Substitutions in a Minibinder for a Pantoea DcrB-Related Protein

The starting design is a 63-residue minibinder that lays a strand and a helix against its target, a DcrB-related protein from Pantoea. All structures and binding effects described here are computed, not measured.

Target sequence: MNLSPHDCLFTEGMLTLPAGYQDRTVNVFTAPGQPPLNLSRDRTEEGENLSDYVTRQTALMAQHLKGWKLLSRDTAVTGNDLGQGEVVEATYLRGGKRVSQRQAVFVLPDTQVLVFTVSADGPLTDPDRDVLNNLLLSFRLHG

Starting design: MSARKLTVTIENPISEFSWLIQTLVEDALKEHGLYDREEPGSAIFAVYVDEDGNPYVELVEAR

Computed backbone of the complex, before any changes:
Amino acid sequence: MNLSPHDCLFTEGMLTLPAGYQDRTVNVFTAPGQPPLNLSRDRTEEGENLSDYVTRQTALMAQHLKGWKLLSRDTAVTGNDLGQGEVVEATYLRGGKRVSQRQAVFVLPDTQVLVFTVSADGPLTDPDRDVLNNLLLSFRLHG
Amino acid sequence: MSARKLTVTIENPISEFSWLIQTLVEDALKEHGLYDREEPGSAIFAVYVDEDGNPYVELVEAR
Repeated sequence: MNLSPHDCLFTEGMLTLPAGYQDRTVNVFTAPGQPPLNLSRDRTEEGENLSDYVTRQTALMAQHLKGWKLLSRDTAVTGNDLGQGEVVEATYLRGGKRVSQRQAVFVLPDTQVLVFTVSADGPLTDPDRDVLNNLLLSFRLHG
Repeated sequence: MSARKLTVTIENPISEFSWLIQTLVEDALKEHGLYDREEPGSAIFAVYVDEDGNPYVELVEAR
């Protein structure tokens, strides 16, 4: 294991990059017997609000993913520094099997977007949704 | 016990396809067996666009 001797990667929160640097990473978190979790980063376009962003991204998903089907789109409220967001559930076909995603999306200052995803082979279960929801509730802005 | 973390780097990102690229990377991670890792690691995926305008990803490196 090659962790920094003095870091707890998950407890440090978000990194603050110097001006002009872009975070180009997607974090994937796994645990035995648990669904995978992802954190991805994006930015809204000029004049784009959260609803516009979600509409744009889901349209691209529908256009490019085989068998993509929207199941639900709702408001997400965590009561923490993430504020109000949206949550989307959808399915698509991978190799003839239906995969499910639940994606929670939040806009932060400076046009920043955070997307948290849980995925399942087959239908999402309530425990799968709880794993994502608990992750969202744990979010805190750095200092 | 720490959570297992895989850091994925996207080469040649196309910002307008953010959700799609993330989904394609997730599919590729599963295809390559990288979800079964017991230790932290990293992977690099490059994004390409085919002749029909559809993005796809390829695994460049995994450690």

The binder's first strand pairs with a target strand, with backbone hydrogen bonds from Arg4, Leu6 and Val8 to target Thr30, Val28 and Val26. Its first helix sets Trp19 between a helix and the strands of the target. Farther along, binder Thr23, Glu26, Asp27 and Lys30 meet a more polar surface. Substitutions are always in the binder, and target residues are labeled as such.

1. Thr7 to Val changes a strand residue that rests against target Thr25. Predicted binding is about the same, so the starting design stays. Valine has a similar branched shape and keeps the contact, which suggests that the threonine hydroxyl adds little here.

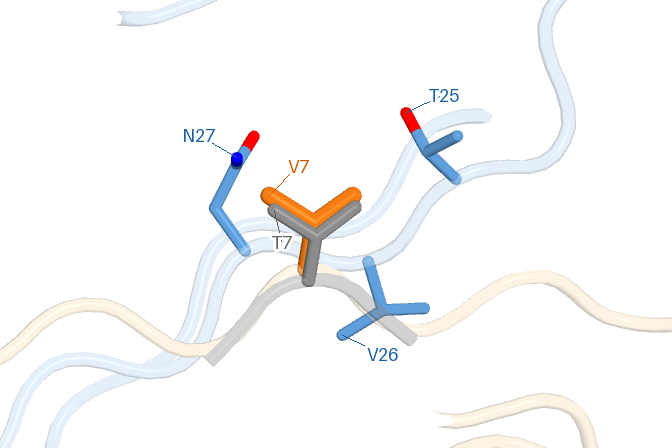
Thr7 to Val beside target Thr25, Val26 and Asn27, with the old side chain gray, the new one orange and target residues blue. Dashes in these pictures mark polar contacts in a single prediction; a bond that most other predictions lack is treated as absent in the text.

2. Thr7 to Ser, Phe17 to Asn and Ser18 to Tyr come together. Thr7 touches target Thr25, Phe17 lies on target Leu60 and His64, and Ser18 hydrogen-bonds to target Asp42 and Gln57. The set is predicted to weaken binding and is dropped. The model cannot place this binder reliably. Lost hydrophobic contact at 17 or crowding at 18 could be responsible.

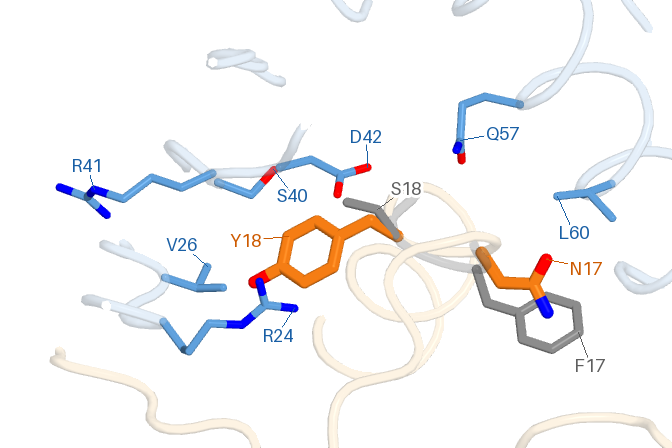
Ser18 to Tyr and Phe17 to Asn near target Asp42, Gln57 and Leu60.

3. Trp19 to Gln is paired with Asp27 to Val. Trp19 hydrogen-bonds to target Tyr53 in a pocket lined by target Met61, Val105 and Val115, while Asp27 hydrogen-bonds to target Tyr92 and forms a salt bridge with target Arg94. By the model, this variant is less likely to bind, and it is discarded. No dependable arrangement emerges. Glutamine probably fills the pocket poorly and valine cannot pair with arginine, but their effects cannot be separated.

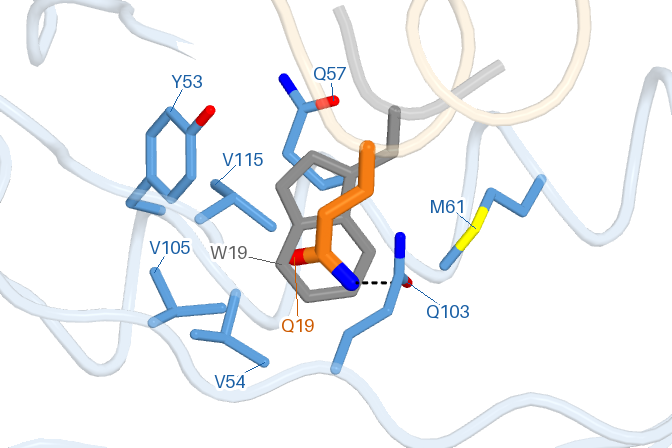
Trp19 to Gln among target Tyr53, Met61, Val105 and Val115.

4. Leu20 to Val shortens a helix residue touching target Met61, His64 and Leu65. The substitution is predicted to strengthen binding and is carried forward. Valine keeps the first two contacts and trades target Leu65 for Leu60. A compact hydrophobic group may let the two helices fit together more comfortably.

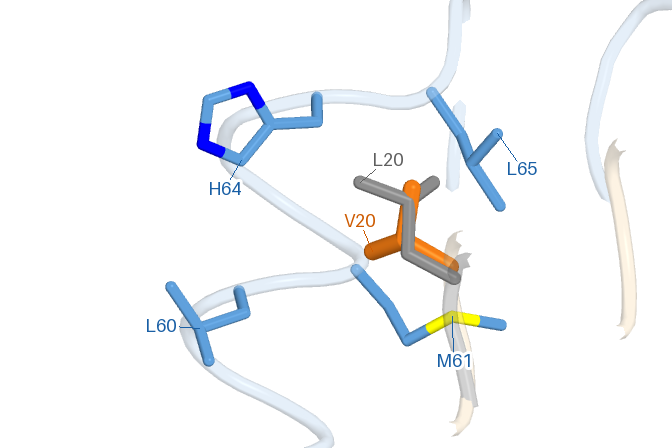
Leu20 to Val against target Leu60, Met61, His64 and Leu65.

5. Ser2 to Glu accompanies Gln22 to Val. Ser2 has no lasting target contact, whereas Gln22 hydrogen-bonds to target Asn38 and Gln103. The pair is predicted to boost binding, and both are kept. Glu2 only grazes target residues 30 to 32, Val22 sits against target Ser40, and Lys30 stops leaning on target Arg94. Valine may spare the cost of burying a flexible polar group, though neither substitution is tested alone.

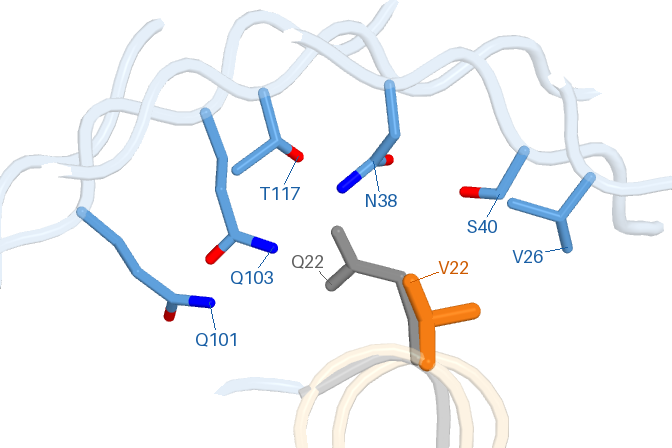
Gln22 to Val near target Asn38, Ser40 and Gln103.

6. Lys5 to Glu reverses the charge of a strand residue lying on target Phe29. The model sees essentially no change in binding, and lysine stays. Glutamate keeps that contact and hydrogen-bonds to target Thr11 and Asn27, while Glu16 loses its backbone bond to target Gln57. The gains and the loss may cancel.

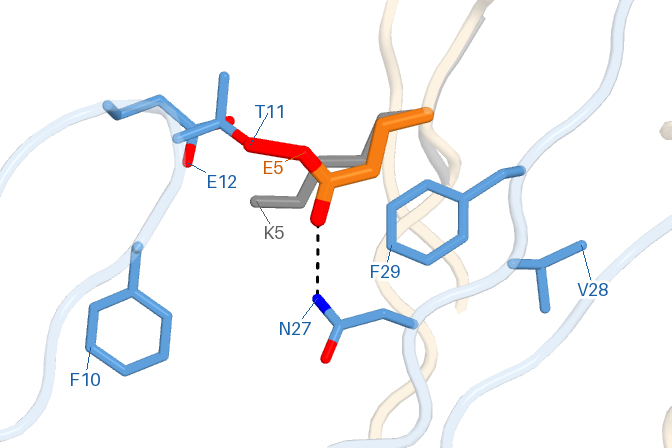
Lys5 to Glu beside target Thr11, Asn27 and Phe29.

7. Val20 to Trp and Glu26 to Ala both alter the helix. Val20 touches target Leu60, Met61 and His64, and Glu26 hydrogen-bonds to target Asn38 and Ser119. Together they are predicted to destabilize the complex greatly, and neither is kept. Tryptophan retains valine's neighbors, alanine loses both bonds, and contacts shift at binder Pro13, Glu16 and Phe17. Bulk at 20 may displace that loop, compounding the loss of polar bonds.

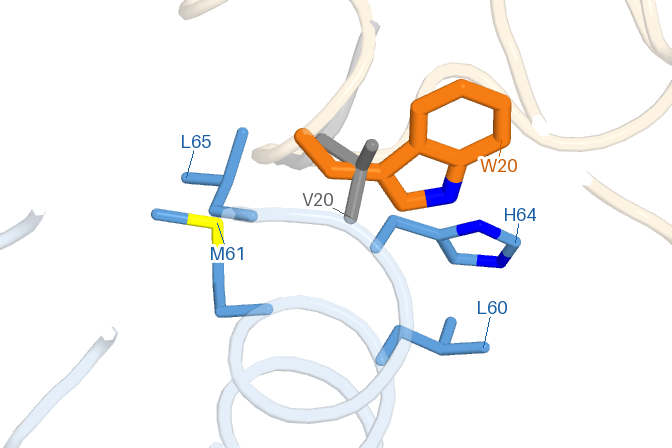
Val20 to Trp against target Leu60, Met61, His64 and Leu65.

8. This trial combines Glu2 to Gln, Ala3 to Pro and Leu6 to Asp. The first two positions skim target Thr30 and Ala31, and Leu6 pairs its backbone with target Val28. The combination is predicted to diminish binding and is set aside. Gln2 brushes target Pro32, Pro3 meets target Ala31, and Asp6 keeps the pairing, but Pro13 leaves target Arg24. Aspartate's low preference for strands is one possible cause.

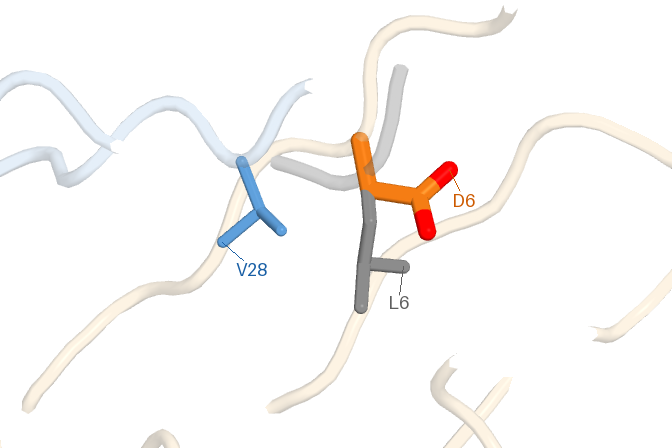
Leu6 to Asp opposite target Val28.

9. Pro13 to Ile replaces a loop residue resting on target Arg24. The substitution is predicted to weaken binding, so proline remains. Isoleucine touches the same arginine, so the contacts offer no explanation. Proline's rigid ring may help hold the loop in shape.

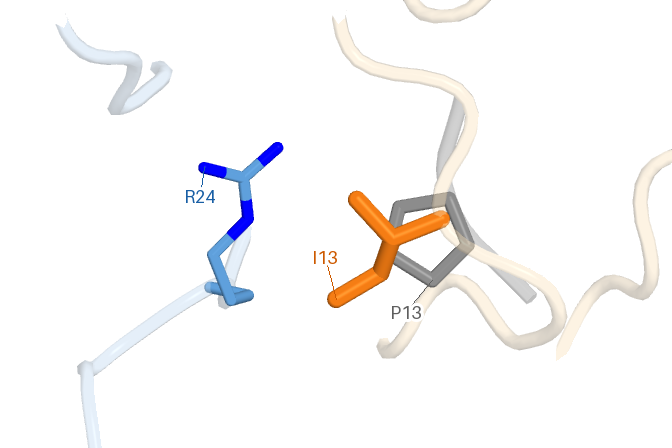
Pro13 to Ile beside target Arg24.

10. Lys5 to Asn, Ser15 to Asn, Ser18 to Val and Trp19 to His are made at once. Lys5 touches target Phe29, Ser15 lightly meets target Asp42, Arg56 and Gln57, Ser18 bonds to that aspartate, and Trp19 fills its pocket. The variant is far less likely to bind, by the model, and is dropped. Its placement is uncertain. Losing the hydroxyl at 18 and the large ring at 19 are plausible causes.

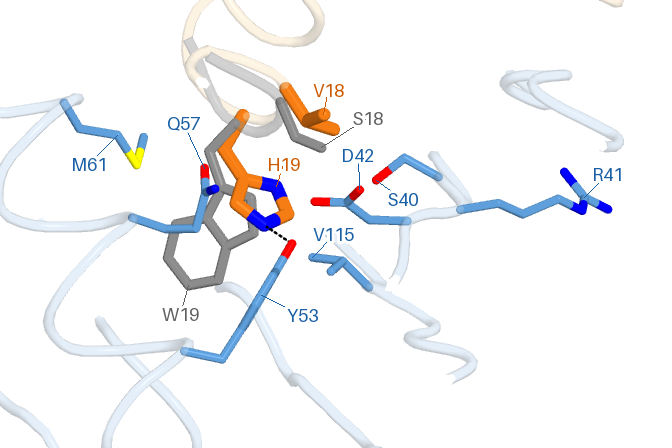
Trp19 to His and Ser18 to Val near target Asp42, Tyr53 and Met61.

11. Lys30 to Arg alters a helix residue that forms a salt bridge with target Asp121, close to the positive target Arg94. Predicted binding holds level, and the best design so far is unchanged. Arginine keeps the bridge and leans on target Arg94, where repulsion may offset the added contact.

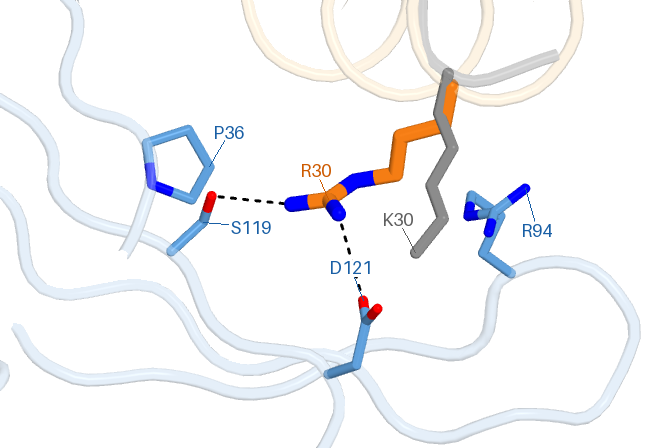
Lys30 to Arg near target Arg94 and Asp121.

12. Val47 to Ala trims a second-strand residue with no regular target partner. The complex is predicted to be about as stable, and valine stays. Alanine is likewise off the interface, which probably explains the tolerance. Elsewhere, Tyr35 gains contact with target Thr30 and Glu16 loses its bond to target Gln57.

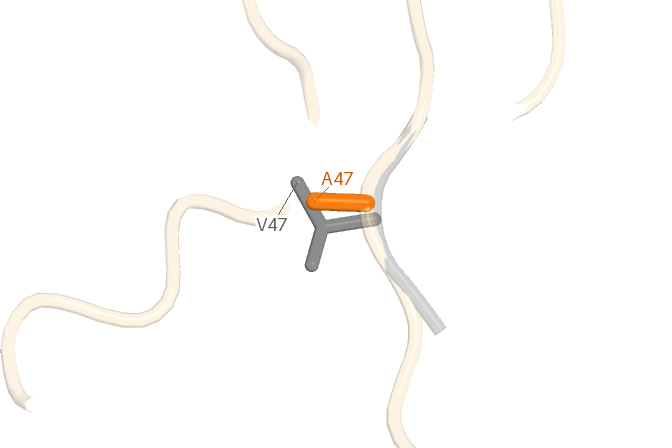
Val47 to Ala, with no target residue close enough to draw.

13. Tyr35 to Phe removes the hydroxyl from a loop residue touching target Val28 and Pro36. This makes little difference to predicted binding and is not adopted. Phenylalanine keeps both contacts, so the hydroxyl seems dispensable. The Glu16 backbone bond again disappears.

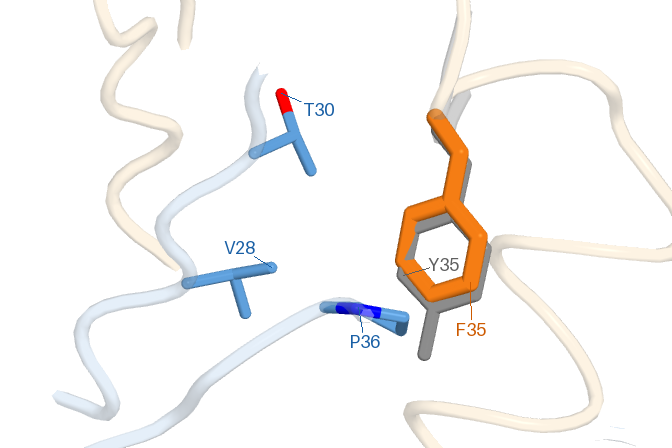
Tyr35 to Phe near target Val28, Thr30 and Pro36.

14. Tyr35 to Leu replaces the same ring, on target Val28 and Pro36, with an aliphatic side chain. It is predicted to stabilize the complex and joins the best design so far. Leucine touches target Thr30 instead, and Glu26 loses its bond to target Asn38. Since phenylalanine changes little, leucine's smaller size or different shape probably matters more than losing the hydroxyl.

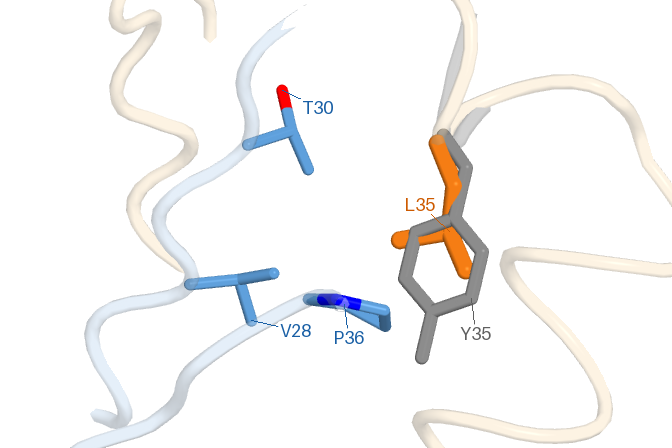
Tyr35 to Leu near target Val28, Thr30 and Pro36.

15. Gly53 to Gln adds a side chain where the third strand just reaches target His64. Binding is predicted to stay much the same, and glycine is retained. Glutamine makes equally faint contact, so its extra atoms apparently find nothing to grip.

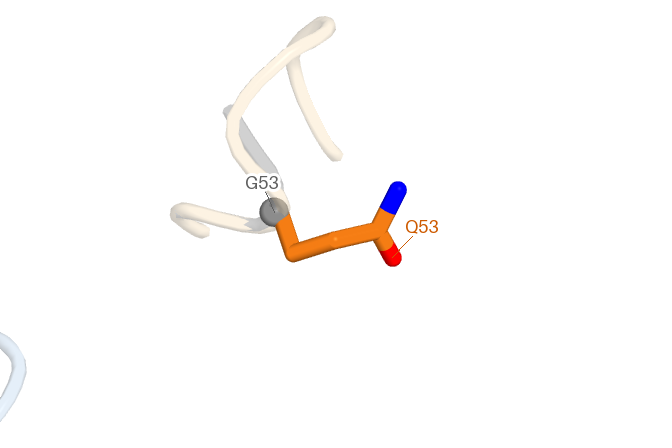
Gly53 to Gln, with no target residue within drawing range.

16. Ala3 to Thr, Trp19 to Phe, Glu26 to Leu and Gly53 to Ala come together. Ala3 and Gly53 only skim the target, Trp19 occupies the pocket, and Glu26 touches target Pro36 and bonds to target Ser119. The set is predicted to diminish binding and is discarded. Phe19 stays in the pocket but loses the bond to target Tyr53 and contact with target Thr58. Leu26 meets target Val28 and Asn38 without hydrogen bonding, and the other two remain peripheral. Either missing bond could contribute.

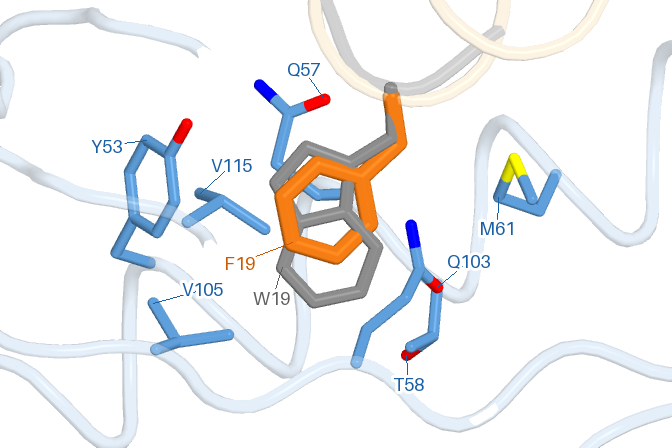
Trp19 to Phe among target Tyr53, Thr58, Met61 and Val115.

17. Lys5 to Glu and Lys30 to Arg return, joined by Ser15 to Glu. Lys5 lies on target Phe29, Lys30 pairs with target Asp121, and Ser15 grazes target Asp42 and Gln57. The three are predicted to strengthen binding and are carried forward. Glu5 adds bonds to target Thr11 and Asn27, Glu15 forms a salt bridge with target Arg24, and Arg30 rests on target Arg94 without the old bridge. Glu26 regains its bond to target Asn38, while Thr7 leaves target Thr25. The returning substitutions are each neutral in an earlier design, so the new charge pair is a plausible cause, but so is a combined effect.

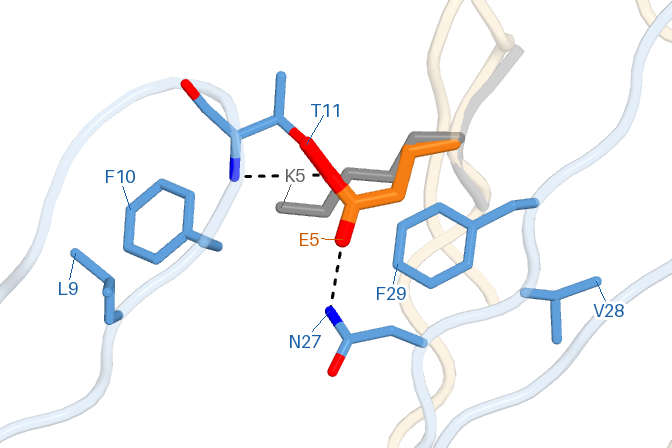
Lys5 to Glu with target Thr11, Asn27 and Phe29.

18. Pro40 to Asp, Ile44 to Thr, Tyr48 to Phe and Ala62 to Val alter a loop and two strands at sites without persistent target contact. The group is predicted to boost binding, and all four are kept. The new residues also stay off the interface, though Arg30 gains a bridge to target Asp121 and Arg4 leaves target Pro32. Direct contacts do not explain the gain, which may arise through the binder's own fold.

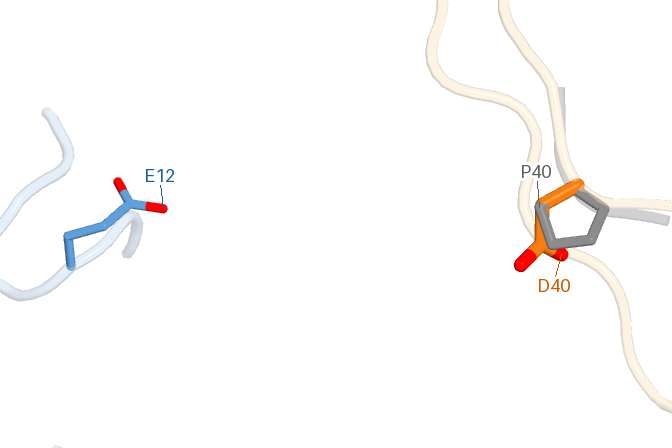
Pro40 to Asp, shown with target Glu12.

The overall best design comes from trial 18 and is far more likely to bind, by the model, than the starting design. Its interface is predicted with confidence, and its new residues are Glu2, Glu5, Glu15, Val20, Val22, Arg30, Leu35, Asp40, Thr44, Phe48 and Val62.

Final design: MEARELTVTIENPIEEFSWVIVTLVEDALREHGLLDREEDGSATFAVFVDEDGNPYVELVEVR

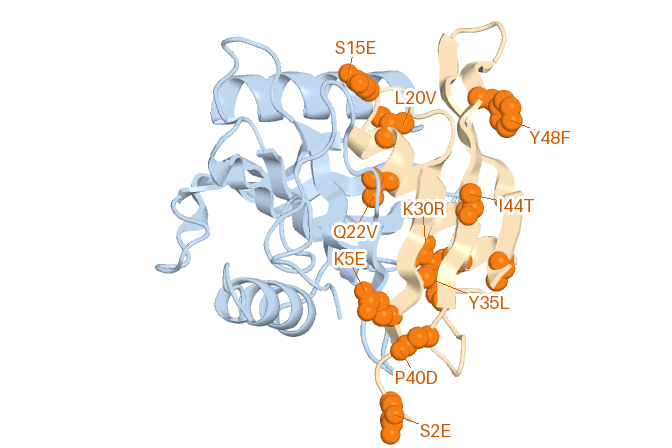
The final complex, with the target pale blue, the binder pale orange and side chains that differ from the start as orange spheres.

For this target, the predictions favor a binder that pairs its backbone at positions 4, 6 and 8 with the target strand and anchors its helix with Trp19, whose ring offers both hydrophobic bulk and a hydrogen bond to target Tyr53. Around that anchor they favor proline at 13, aromatic Phe17, small polar Ser18, and modest aliphatic side chains at 20, 22 and 35. The evidence is cleanest for Pro13, Val20 and Leu35, where single substitutions make the comparison.

The favored designs also match the target's polar groups: Glu5 with target Asn27, Glu15 with target Arg24, Thr23 with target Gln101, Glu26 with target Asn38 and Ser119, Asp27 with target Tyr92 and Arg94, and a positive residue at 30 with target Asp121. The predictions argue against isoleucine at 13. On the weaker evidence of combined substitutions, they also argue against shrinking Trp19, adding bulk at 18 or 20, removing the acids at 26 and 27, or placing aspartate at 6.